# Side-chain swaps in a nanobody against a Bacillota phosphoribohydrolase

The target was cytokinin riboside 5'-monophosphate phosphoribohydrolase from Bacillota: MKICVFGAASKTIDEKYITPVEDMGEYLARHGHSLVFGAGSTGEMGAASRGFKRGGGIIHGVVPRFFKENLDEFVNWDCDEMTLTETMRERKGIMEDLADAFIITPGGAGTFEEFFEVLTLKQLGRHRKPIAIYNIDGYYDHMIDAINYSIKTDFIKANCSQLFKVFDETQFDEMIDYIENDDMGNLTVKDLK

The starting binder was a 123-residue nanobody (VHH): EVQLLESGGGEVQPGGSLRLSCAASGFTFTDYVMSWYRQAPGKQREWVSTIVYDGFALYAESVKGRFTISRDNAKNTLYLQMSSLRAEDTAVYYCATTPPNVISKSAEGWDYWGQGTLVTVKP

Backbone model:
């Protein structure tokens, strides 16, 4: 499967967030999966790509050409496959279209945006792909609480909780099983509105 | 019919220079990504450099600072300027092309290939 990994690019992230993602990448690669990501050389993206490379997996980076001018040092130009885009929106669309599944690792505003975009598209029936939140050290606990409150207050339909799944680092095997075997079952767009 | 015709190969002393050309026909040249590959005797074909329509280029680490890829969109011609040549640069050099948006280091990611031109750097 082509696994799209979203996560932080920051190079000052605590090692406790890095090591599980690097190990995840290696495991996925050894099990015949490939990486689709934003071609970041540092942070969670750097960890995922290092893990995939160590496991012998194919790495596909999607990057705007203008990053060469001002973000060159933060881009892994040595990916096995690279798609060059003109815009950030094009970059996200291509990553989402290429992917068979999504794993959300710890990240900032851009990672939150990416998660909610793929969640919303799934809610609208634009894809049926698995969405896993890798909740390392409880990093996403407050975001999950906000989603649950939105469900409680009916801003989000309760069936939408079936569109993604949350795993901590002790539930790694369950996360991989979900990514490899999930379908939406009999959920329809009507069930999600 | 897509055609790619390499030329400019030959023998050169270590430290010397050569300029390779690839004449392209049978497609809209500016719609395609252009690449150079090389194959040394007994080795797999290896990626050298890629250039897109507007001159944005990427290079293999082994050739950075010594080789320059360029294209003349008016003449439908791809170039590789090779400088500071070394014995390990001895290979058959191929030009390759594919539709836009994807750069692959794998030879299998390219749709069309030239016949190759031999570059020999004397010991």
């Amino acid at each position: 499967m082509k696994i799209c990994v979203f996560g932080a690019a920051s190079k000052t992230i605590d090692e406790k967030y890095i090591t599980p993602v690097e190990d995840m990448g290696e495991y996925l690669a050894r099990h015949g999966h490939s990486l689709v990501f934003g071609a970041g050389s540092t942070g969670e993206m750097g960890a995922a790509s290092r893990g995939f490379k160590r496991g012998g997996g194919i790495i596909h980076g999607v990057v705007p050409r203008f990053f060469k001018e001002n973000l060159d040092e933060f881009v892994n130009w040595d990916c096995d496959e690279m798609t060059l885009t003109e815009t950030m929106r094009e970059r996200k669309g291509i990553m989402e279209d290429l992917a068979d599944a999504f794993i959300i690792t710890p990240g900032g505003a851009g990672t939150f945006e990416e998660f909610f975009e793929v969640l919303t598209l799934k809610q609208l029936g634009r894809h049926r792909k698995p969405i896993a939140i890798y909740n390392i050290d409880g990093y996403y606990d407050h975001m999950i609480d906000a989603i649950n409150y939105s469900i409680k207050t009916d801003f989000i339909k309760a069936n939408c909780s079936q569109l993604f799944k949350v795993f901590d680092e002790t539930q790694f095997d369950e996360m991989i099983d979900y990514i490899e075997n999930d379908d939406m079952g009999n959920l329809t767009v009507k069930d999600l509105k | 019919e897509v055609q790619l015709l390499e030329s400019g190969g030959g023998e050169v002393q270590p430290g010397g220079s050569l300029r390779l050309s690839c004449a392209a026909s049978g497609f809209t040249f500016t719609d395609y990504v252009m690449s150079w590959y090389r194959q040394a005797p007994g080795k797999q074909r290896e990626w050298v450099s890629t250039i897109v329509y507007d001159g944005f280029a990427l290079y293999a680490e082994s050739v950075k600072g010594r080789f320059t890829i360029s294209r003349d969109n008016a003449k439908n011609t791809l170039y590789l300027q090779m400088s500071s040549l070394r014995a390990e640069d001895t290979a058959v050099y191929y030009c390759a092309t594919t539709p836009p948006n994807v750069i692959s280091k794998s030879a299998e990611g390219w749709d069309y290939w030239g016949q190759g031109t031999l570059v020999t750097v004397k010991p």

The target site comprised a strand (Glu81, Met82, Thr83, Leu84), loop residues (Ile58, Trp77, Asp78, Cys79, Asp80) and two basic helix residues (Arg65, Lys68). Numbering is sequential along each chain and follows no antibody scheme.

All structures and outcomes here came from model predictions, not experiments. In each trial, a script applied swaps to the working design, meaning the best-ranked binder up to that point.

## Trial 1: Asp54→Glu and Phe56→Tyr

As a result of Asp54→Glu and Phe56→Tyr, predicted affinity was lost. These CDR2 swaps lengthened an acid and added a hydroxyl to an aromatic ring. Neither the start nor the variant could be placed reliably on the target, so contacts offered no explanation. The start remained the working design.

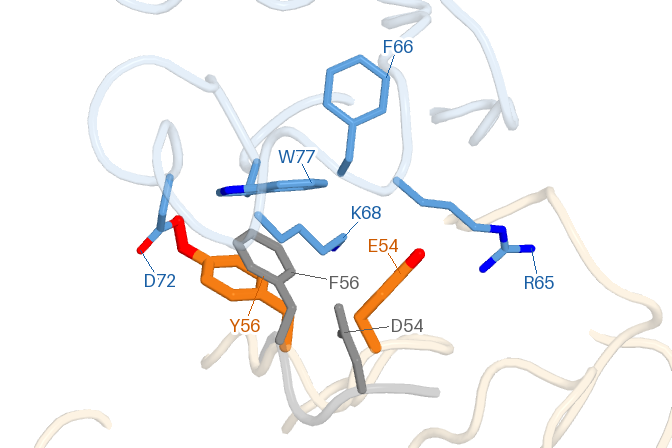
Phe56→Tyr and Asp54→Glu near target Arg65, Lys68 and Trp77, with the old binder laid onto the new pose (old side chains gray, new ones orange, target residues blue). These views use one predicted model apiece and draw its polar contacts as dashes; the text counts only contacts that most of the models share.

## Trial 2: Pro100→Lys and Ser106→Arg

Introducing Pro100→Lys and Ser106→Arg into CDR3 raised predicted affinity. A well-defined pose appeared, in which binder Arg106 lay against target Ile58 and Asp80, while binder Lys100 made no lasting contact. A long, positive side chain plausibly suited this acidic patch, and removing proline may have freed the loop's backbone, but the effects could not be separated. Both swaps were carried forward.

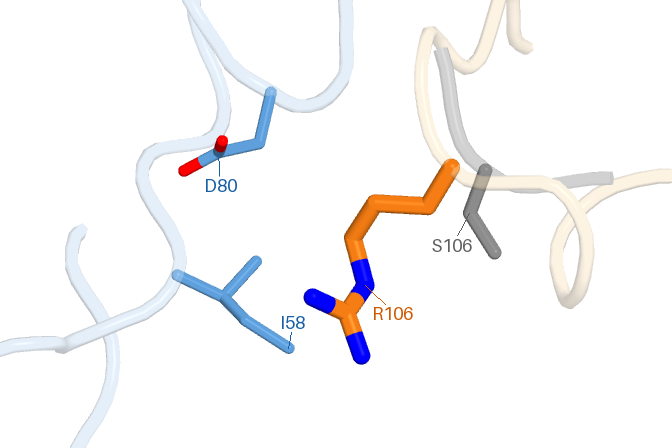
Ser106→Arg beside target Ile58 and Asp80.

## Trial 3: Ser104→Gly and Lys105→Arg

Ser104→Gly and Lys105→Arg, compared with the working design, produced much looser predicted binding. In CDR3, Ser104 had only grazed target Asp80 and Glu81. Its neighbor Lys105 had formed a salt bridge with target Asp78, a hydrogen bond to the Trp77 backbone and a main-chain pairing with Asp80.

The variant had no reliable pose and was dropped. Glycine may have made the loop too flexible, or arginine's broader tip may have fitted poorly despite keeping the charge.

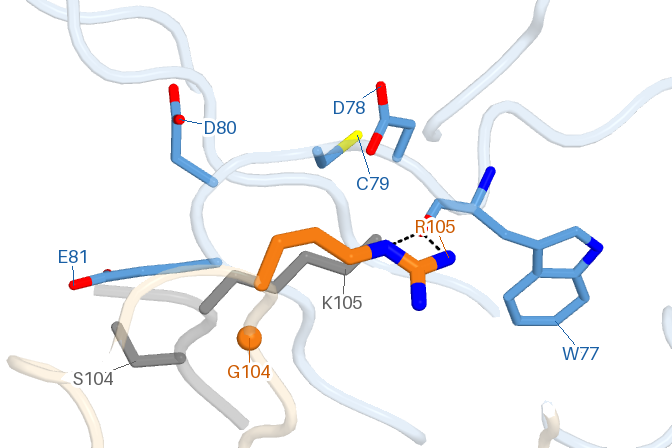
Lys105→Arg and Ser104→Gly along target residues Trp77 to Glu81.

## Trial 4: Asn101→Ser, Ser104→Tyr and Lys105→His

Relative to the working design, the variant with Asn101→Ser, Ser104→Tyr and Lys105→His was predicted to bind worse. Binder residue 101 lost a faint contact with target Leu84, while Tyr104 settled against target Glu81. Binder His105 bonded to the backbones of target Trp77, Cys79 and Asp80 and touched Asp78 and Met82, but formed no salt bridge. Histidine is mostly neutral, so lost charge was one possible cause. None of the swaps was kept.

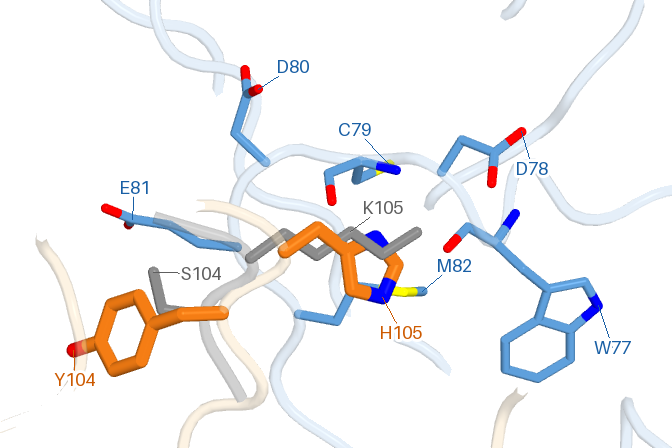
Lys105→His and Ser104→Tyr along target residues Trp77 to Met82.

## Trial 5: Thr30→Arg and Asp54→Glu

The variant with Thr30→Arg and Asp54→Glu was a better predicted binder than the working design. Position 30, in CDR1, had no steady target contact before or after. Binder Glu54 gave up the salt bridge that Asp54 had made with target Arg65, and binder Asn101 now hydrogen-bonded to that arginine.

Binder Val52 also reached target Leu84, and Phe56 traded target Arg65 for Trp77. Binder Lys64 no longer sat near the like-charged target Lys68, and Val102 lost contact with target His60. The benefit may therefore have come from an indirect resettling of the interface. Both swaps joined the working design.

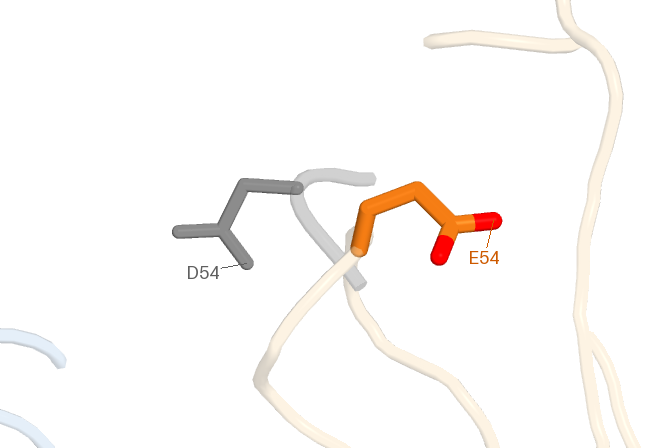
Asp54→Glu with the old binder laid onto the new pose and no target residue close enough to draw.

## Trial 6: Val52→Leu and Glu54→Asp

Introduced into CDR2, Val52→Leu and Glu54→Asp gave a severely compromised predicted affinity. Leu52 rested on target Leu84, as valine had. Asp54 formed salt bridges with target Arg65 and Lys68, while binder Asn101 lost its bond to Arg65. This suggested that aspartate competed with Asn101 for the arginine, although the contacts hardly explained so large a drop. The pair was discarded.

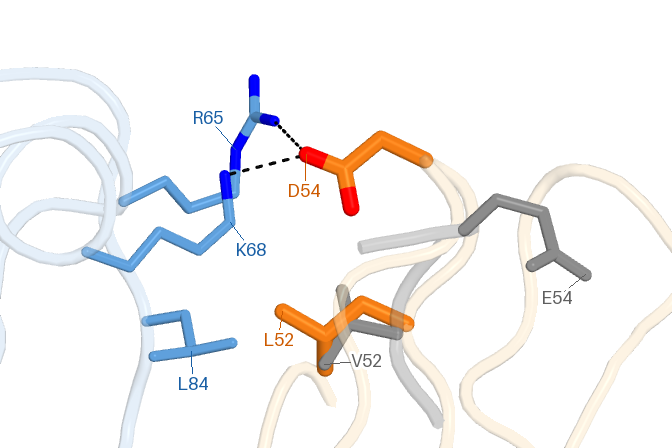
Val52→Leu and Glu54→Asp near target Arg65, Lys68 and Leu84.

## Trial 7: Lys100→Pro and Asn101→Phe

As a result of Lys100→Pro and Asn101→Phe, much predicted affinity was lost. Binder position 100 still had no steady partner. Phe101 kept the main-chain bond with target Leu84 but could only lean on target Arg65, where asparagine had hydrogen-bonded. The missing bond, a stiffer loop or both may have been responsible, and the working design stood.

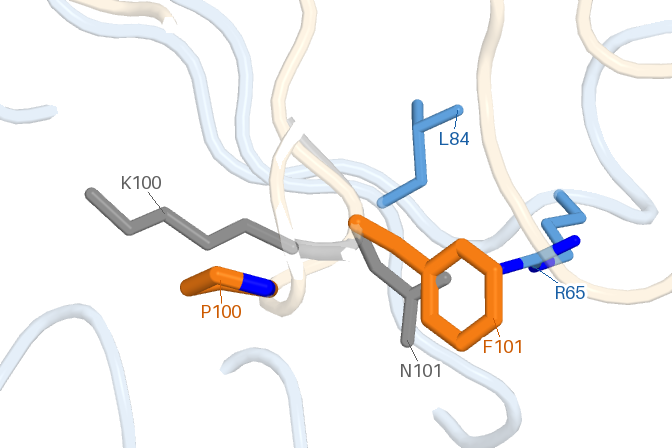
Asn101→Phe and Lys100→Pro with target Arg65 and Leu84.

## Trial 8: Glu54→Asp and Trp110→Ala

Introducing Glu54→Asp and Trp110→Ala kept predicted affinity about the same. Position 110, in CDR3, held no steady contact as either residue. Binder Asp54 again paired with target Arg65, and binder Asn101 again lost its bond there. Binder Val52 left target Leu84, while Ser104 and Arg106 gained packing on target Glu81 and Asp80, respectively.

Gains and losses apparently balanced, which argued against blaming Asp54 alone for trial 6. Neither swap was adopted here.

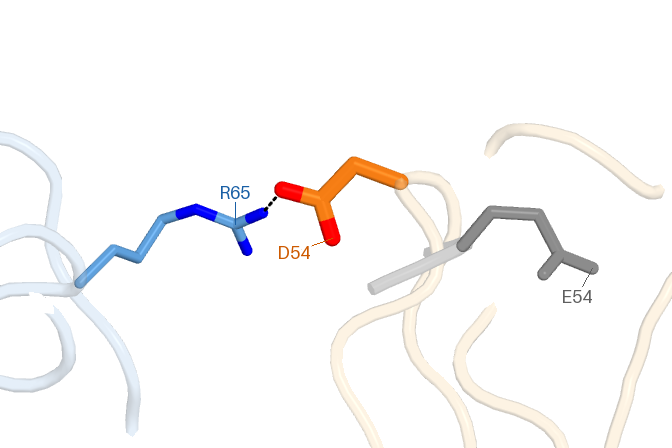
Glu54→Asp near target Arg65, with the old binder laid onto the new pose.

## Trial 9: Phe56→Asn and Ile103→Asp

Phe56→Asn and Ile103→Asp produced far looser modelled binding than the working design. In CDR2, Phe56 had nestled against target Lys68, Trp77 and Leu84. In CDR3, Ile103 had covered the same leucine while pairing its backbone with target Met82. The variant found no dependable pose and was rejected, plausibly because small polar groups were poor substitutes on this hydrophobic surface.

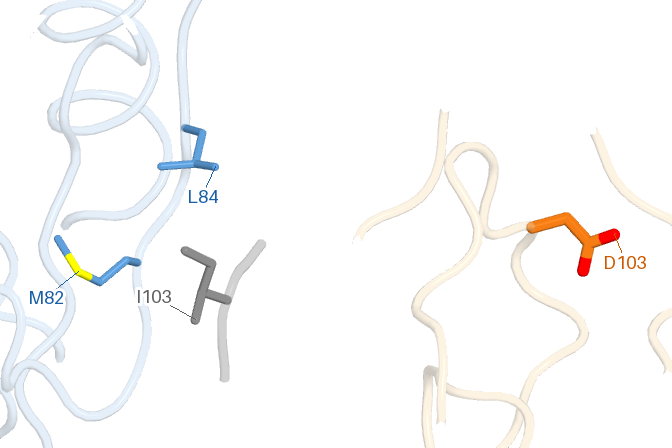
Ile103→Asp near target Met82 and Leu84, with the variant laid onto the earlier design's pose.

## Trial 10: Phe56→Leu and Ile103→Arg

Relative to the working design, Phe56→Leu with Ile103→Arg was predicted to bind far worse. Again the binder could not be placed with confidence. Leucine stayed hydrophobic but lacked the ring that had spanned target Lys68, Trp77 and Leu84, and arginine put a charge where isoleucine had met Leu84. Either could have done the damage, and neither was kept.

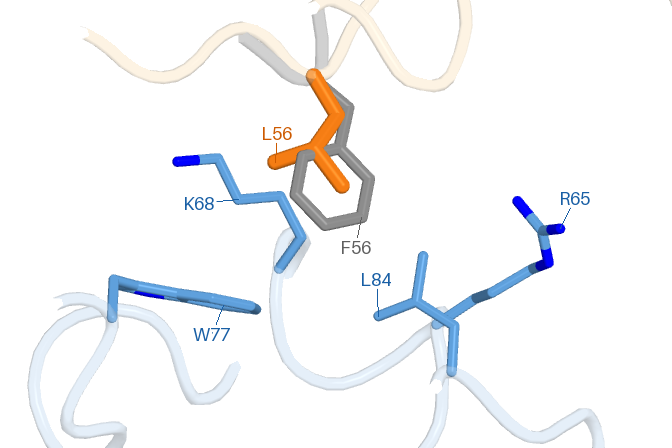
Phe56→Leu near target Arg65, Lys68, Trp77 and Leu84, with the variant laid onto the earlier design's pose.

## Trial 11: Phe56→Arg and Leu58→Asp

The variant with Phe56→Arg and Leu58→Asp was a much worse predicted binder than the working design. Both original CDR2 residues had rested on target Trp77, and no trustworthy pose survived their replacement. Charged groups are costly to strip of water, which probably made them poor cover for the tryptophan. Both swaps were set aside.

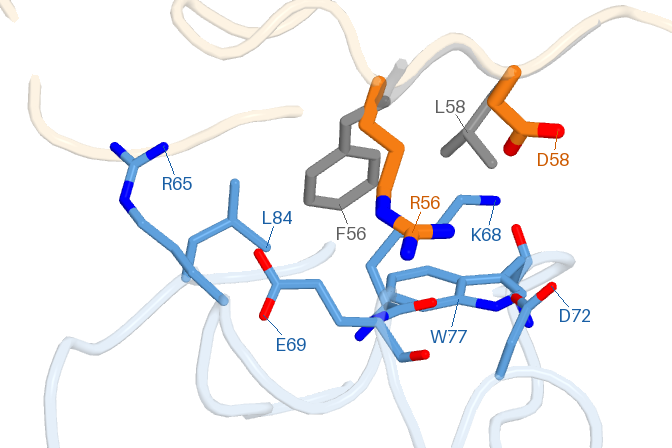
Phe56→Arg and Leu58→Asp near target Lys68, Trp77 and Leu84, with the variant laid onto the earlier design's pose.

## Trial 12: Asn101→Phe and Ser104→Leu

Introduced into CDR3, Asn101→Phe and Ser104→Leu compromised predicted affinity. Asn101 and Ser104 had hydrogen-bonded to target Arg65 and Glu81, respectively. Their replacements merely lay against those partners, though the main-chain bond to target Leu84 held. Nonpolar bulk seemed a poor trade for hydrogen bonds to charged residues, and the working design was unchanged.

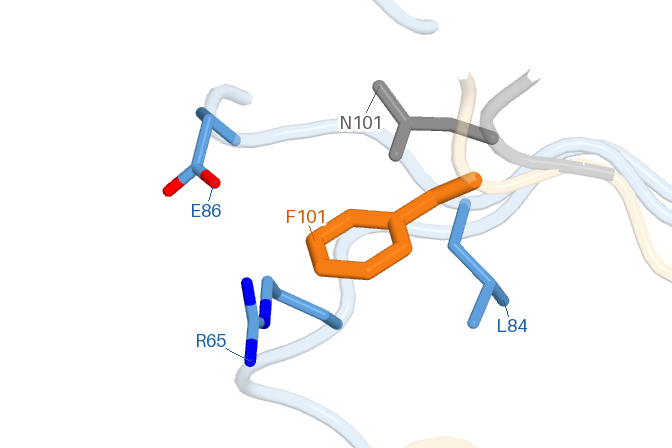
Asn101→Phe among target Arg65, Leu84 and Glu86.

## Trial 13: Phe56→Asn and Arg106→Asn

As a result of Phe56→Asn and Arg106→Asn, computed affinity fell sharply. The pose shifted, with Asn56 bonding to the backbones of target Lys68 and Glu69 and no longer covering Trp77 and Leu84. Binder residue 106 lost its light touch on target Glu81, and Ser104 lost its hydrogen bond there. The new polar bonds apparently could not repay these losses, and the variant was dropped.

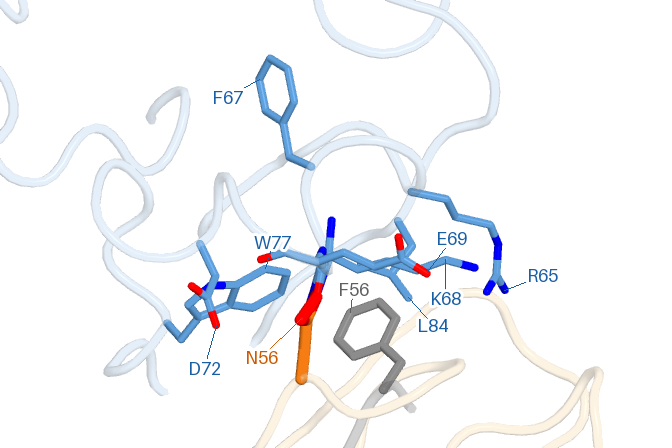
Phe56→Asn with target Lys68, Glu69, Trp77 and Leu84.

## Trial 14: Val33→Gly, Val52→Leu and Trp110→Ala

Introducing Val33→Gly, Val52→Leu and Trp110→Ala raised predicted affinity. Only position 52 steadily touched the target, at Leu84 both before and after. Elsewhere, binder Lys105 exchanged its salt bridge with target Asp78 for a bond to the Trp77 backbone, and binder Arg106 gained contact with target Asp80.

Leu52 had accompanied a large loss in trial 6, so context evidently mattered. Glycine in CDR1 may have made room for it, or retaining Glu54 may have helped, but no variant isolated either effect. All three swaps were carried forward.

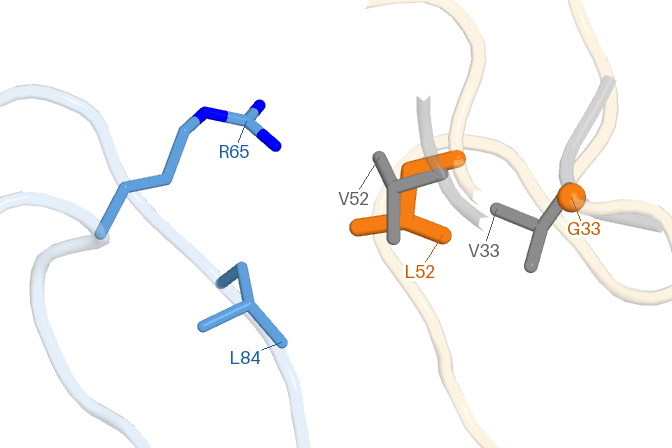
Val52→Leu and Val33→Gly with target Arg65 and Leu84, the old binder laid onto the new pose.

## Trial 15: Glu54→Asp and Asn101→Leu

Glu54→Asp and Asn101→Leu, compared with the working design, produced much looser predicted binding. Binder Leu101 preserved the main-chain bond with target Leu84, but its side chain could not hydrogen-bond to target Arg65. Binder Asp54 bridged to that arginine and Tyr53 gained a bond to target Glu86, seemingly without compensating. The result again suggested that Asn101 mattered, and neither swap was retained.

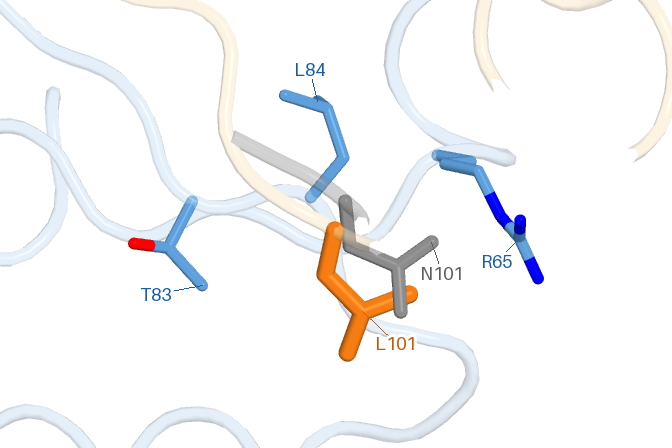
Asn101→Leu beside target Arg65, Thr83 and Leu84.

## Trial 16: Phe56→Leu, Val102→Ile and Arg106→Lys

Relative to the working design, the variant with Phe56→Leu, Val102→Ile and Arg106→Lys was expected to bind far worse. Binder Phe56 had reached target Arg65, Lys68, Trp77 and Leu84, whereas leucine reached only Lys68. Binder Lys106 stayed on target Asp80 but lacked arginine's contact with Ile58 and salt bridge with Glu81. Binder Ile102 sat more firmly on target Thr83 than valine had.

Matching hydrophobicity or charge was apparently not enough without the same shape and reach. The swaps were discarded.

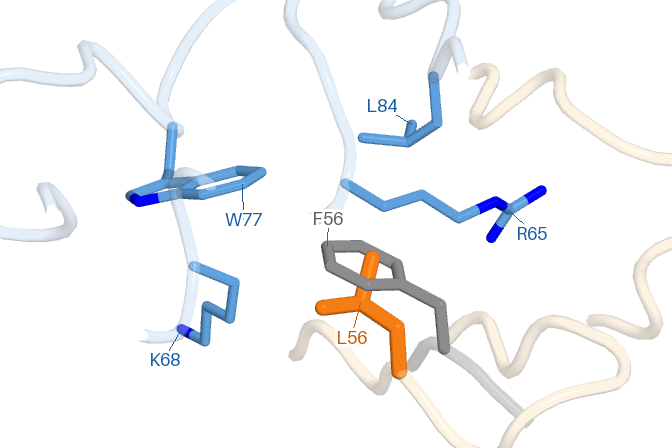
Phe56→Leu with target Arg65, Lys68, Trp77 and Leu84.

## Trial 17: Leu58→Ile, Ile103→Leu and Arg106→Gly

The variant with Leu58→Ile, Ile103→Leu and Arg106→Gly was a far worse predicted binder than the working design. It had no reliable pose. Glycine removed the side chain that had engaged target Ile58, Asp80 and Glu81, while the other swaps altered the branching of residues that had rested on target Trp77 and Leu84. Losing arginine was the most drastic change, but any of the three could have contributed. None was kept.

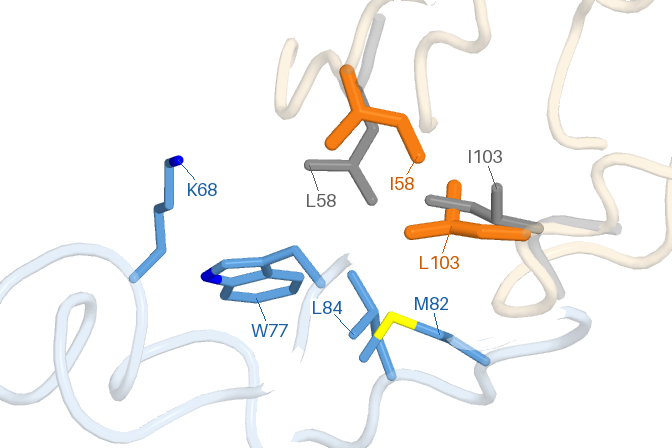
Ile103→Leu and Leu58→Ile near target Trp77, Met82 and Leu84, with the variant laid onto the earlier design's pose.

## What this target wants from a binder

The best design overall came from trial 14: EVQLLESGGGEVQPGGSLRLSCAASGFTFRDYGMSWYRQAPGKQREWVSTILYEGFALYAESVKGRFTISRDNAKNTLYLQMSSLRAEDTAVYYCATTPKNVISKRAEGADYWGQGTLVTVKP

It carried Thr30→Arg, Val33→Gly, Val52→Leu, Asp54→Glu, Pro100→Lys, Ser106→Arg and Trp110→Ala. Its interface was confidently modelled, and it was predicted to bind far better than the start.

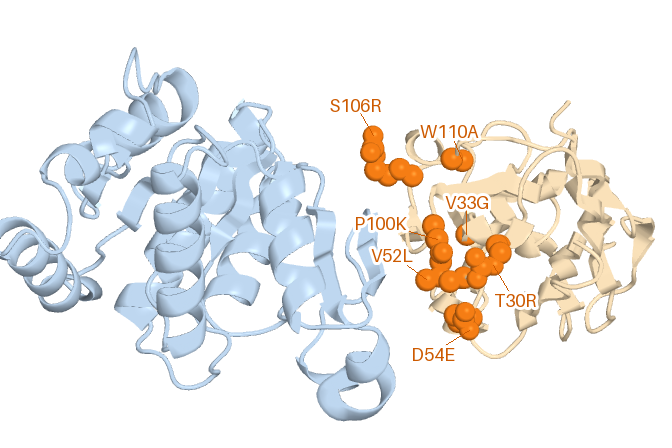
The whole final complex, with the target pale blue, the binder pale orange and side chains that differ from the start as orange spheres.

Because swaps always came in groups, preferences at single positions remained inferences. In CDR2, the predictions favored hydrophobic cover for target Trp77 and Leu84, with Phe56 flanked by Leu58 and, in a suitable context, Leu52.

In CDR3, they favored a backbone that paired binder residues 101, 103 and 105 with target Leu84, Met82 and Asp80. The preferred side chains were Asn101's amide for target Arg65, hydrophobic Ile103 for target Leu84, Ser104's small hydroxyl for target Glu81, Lys105 for the target loop at Trp77, and long, positive Arg106 for target Ile58, Asp80 and Glu81.

The predictions disfavored every variant that replaced binder Phe56, Asn101, Ile103, Ser104, Lys105 or Arg106, even conservatively. They also argued against proline at binder position 100 and against pursuing salt bridges through Asp54, whose return never accompanied a gain in predicted affinity.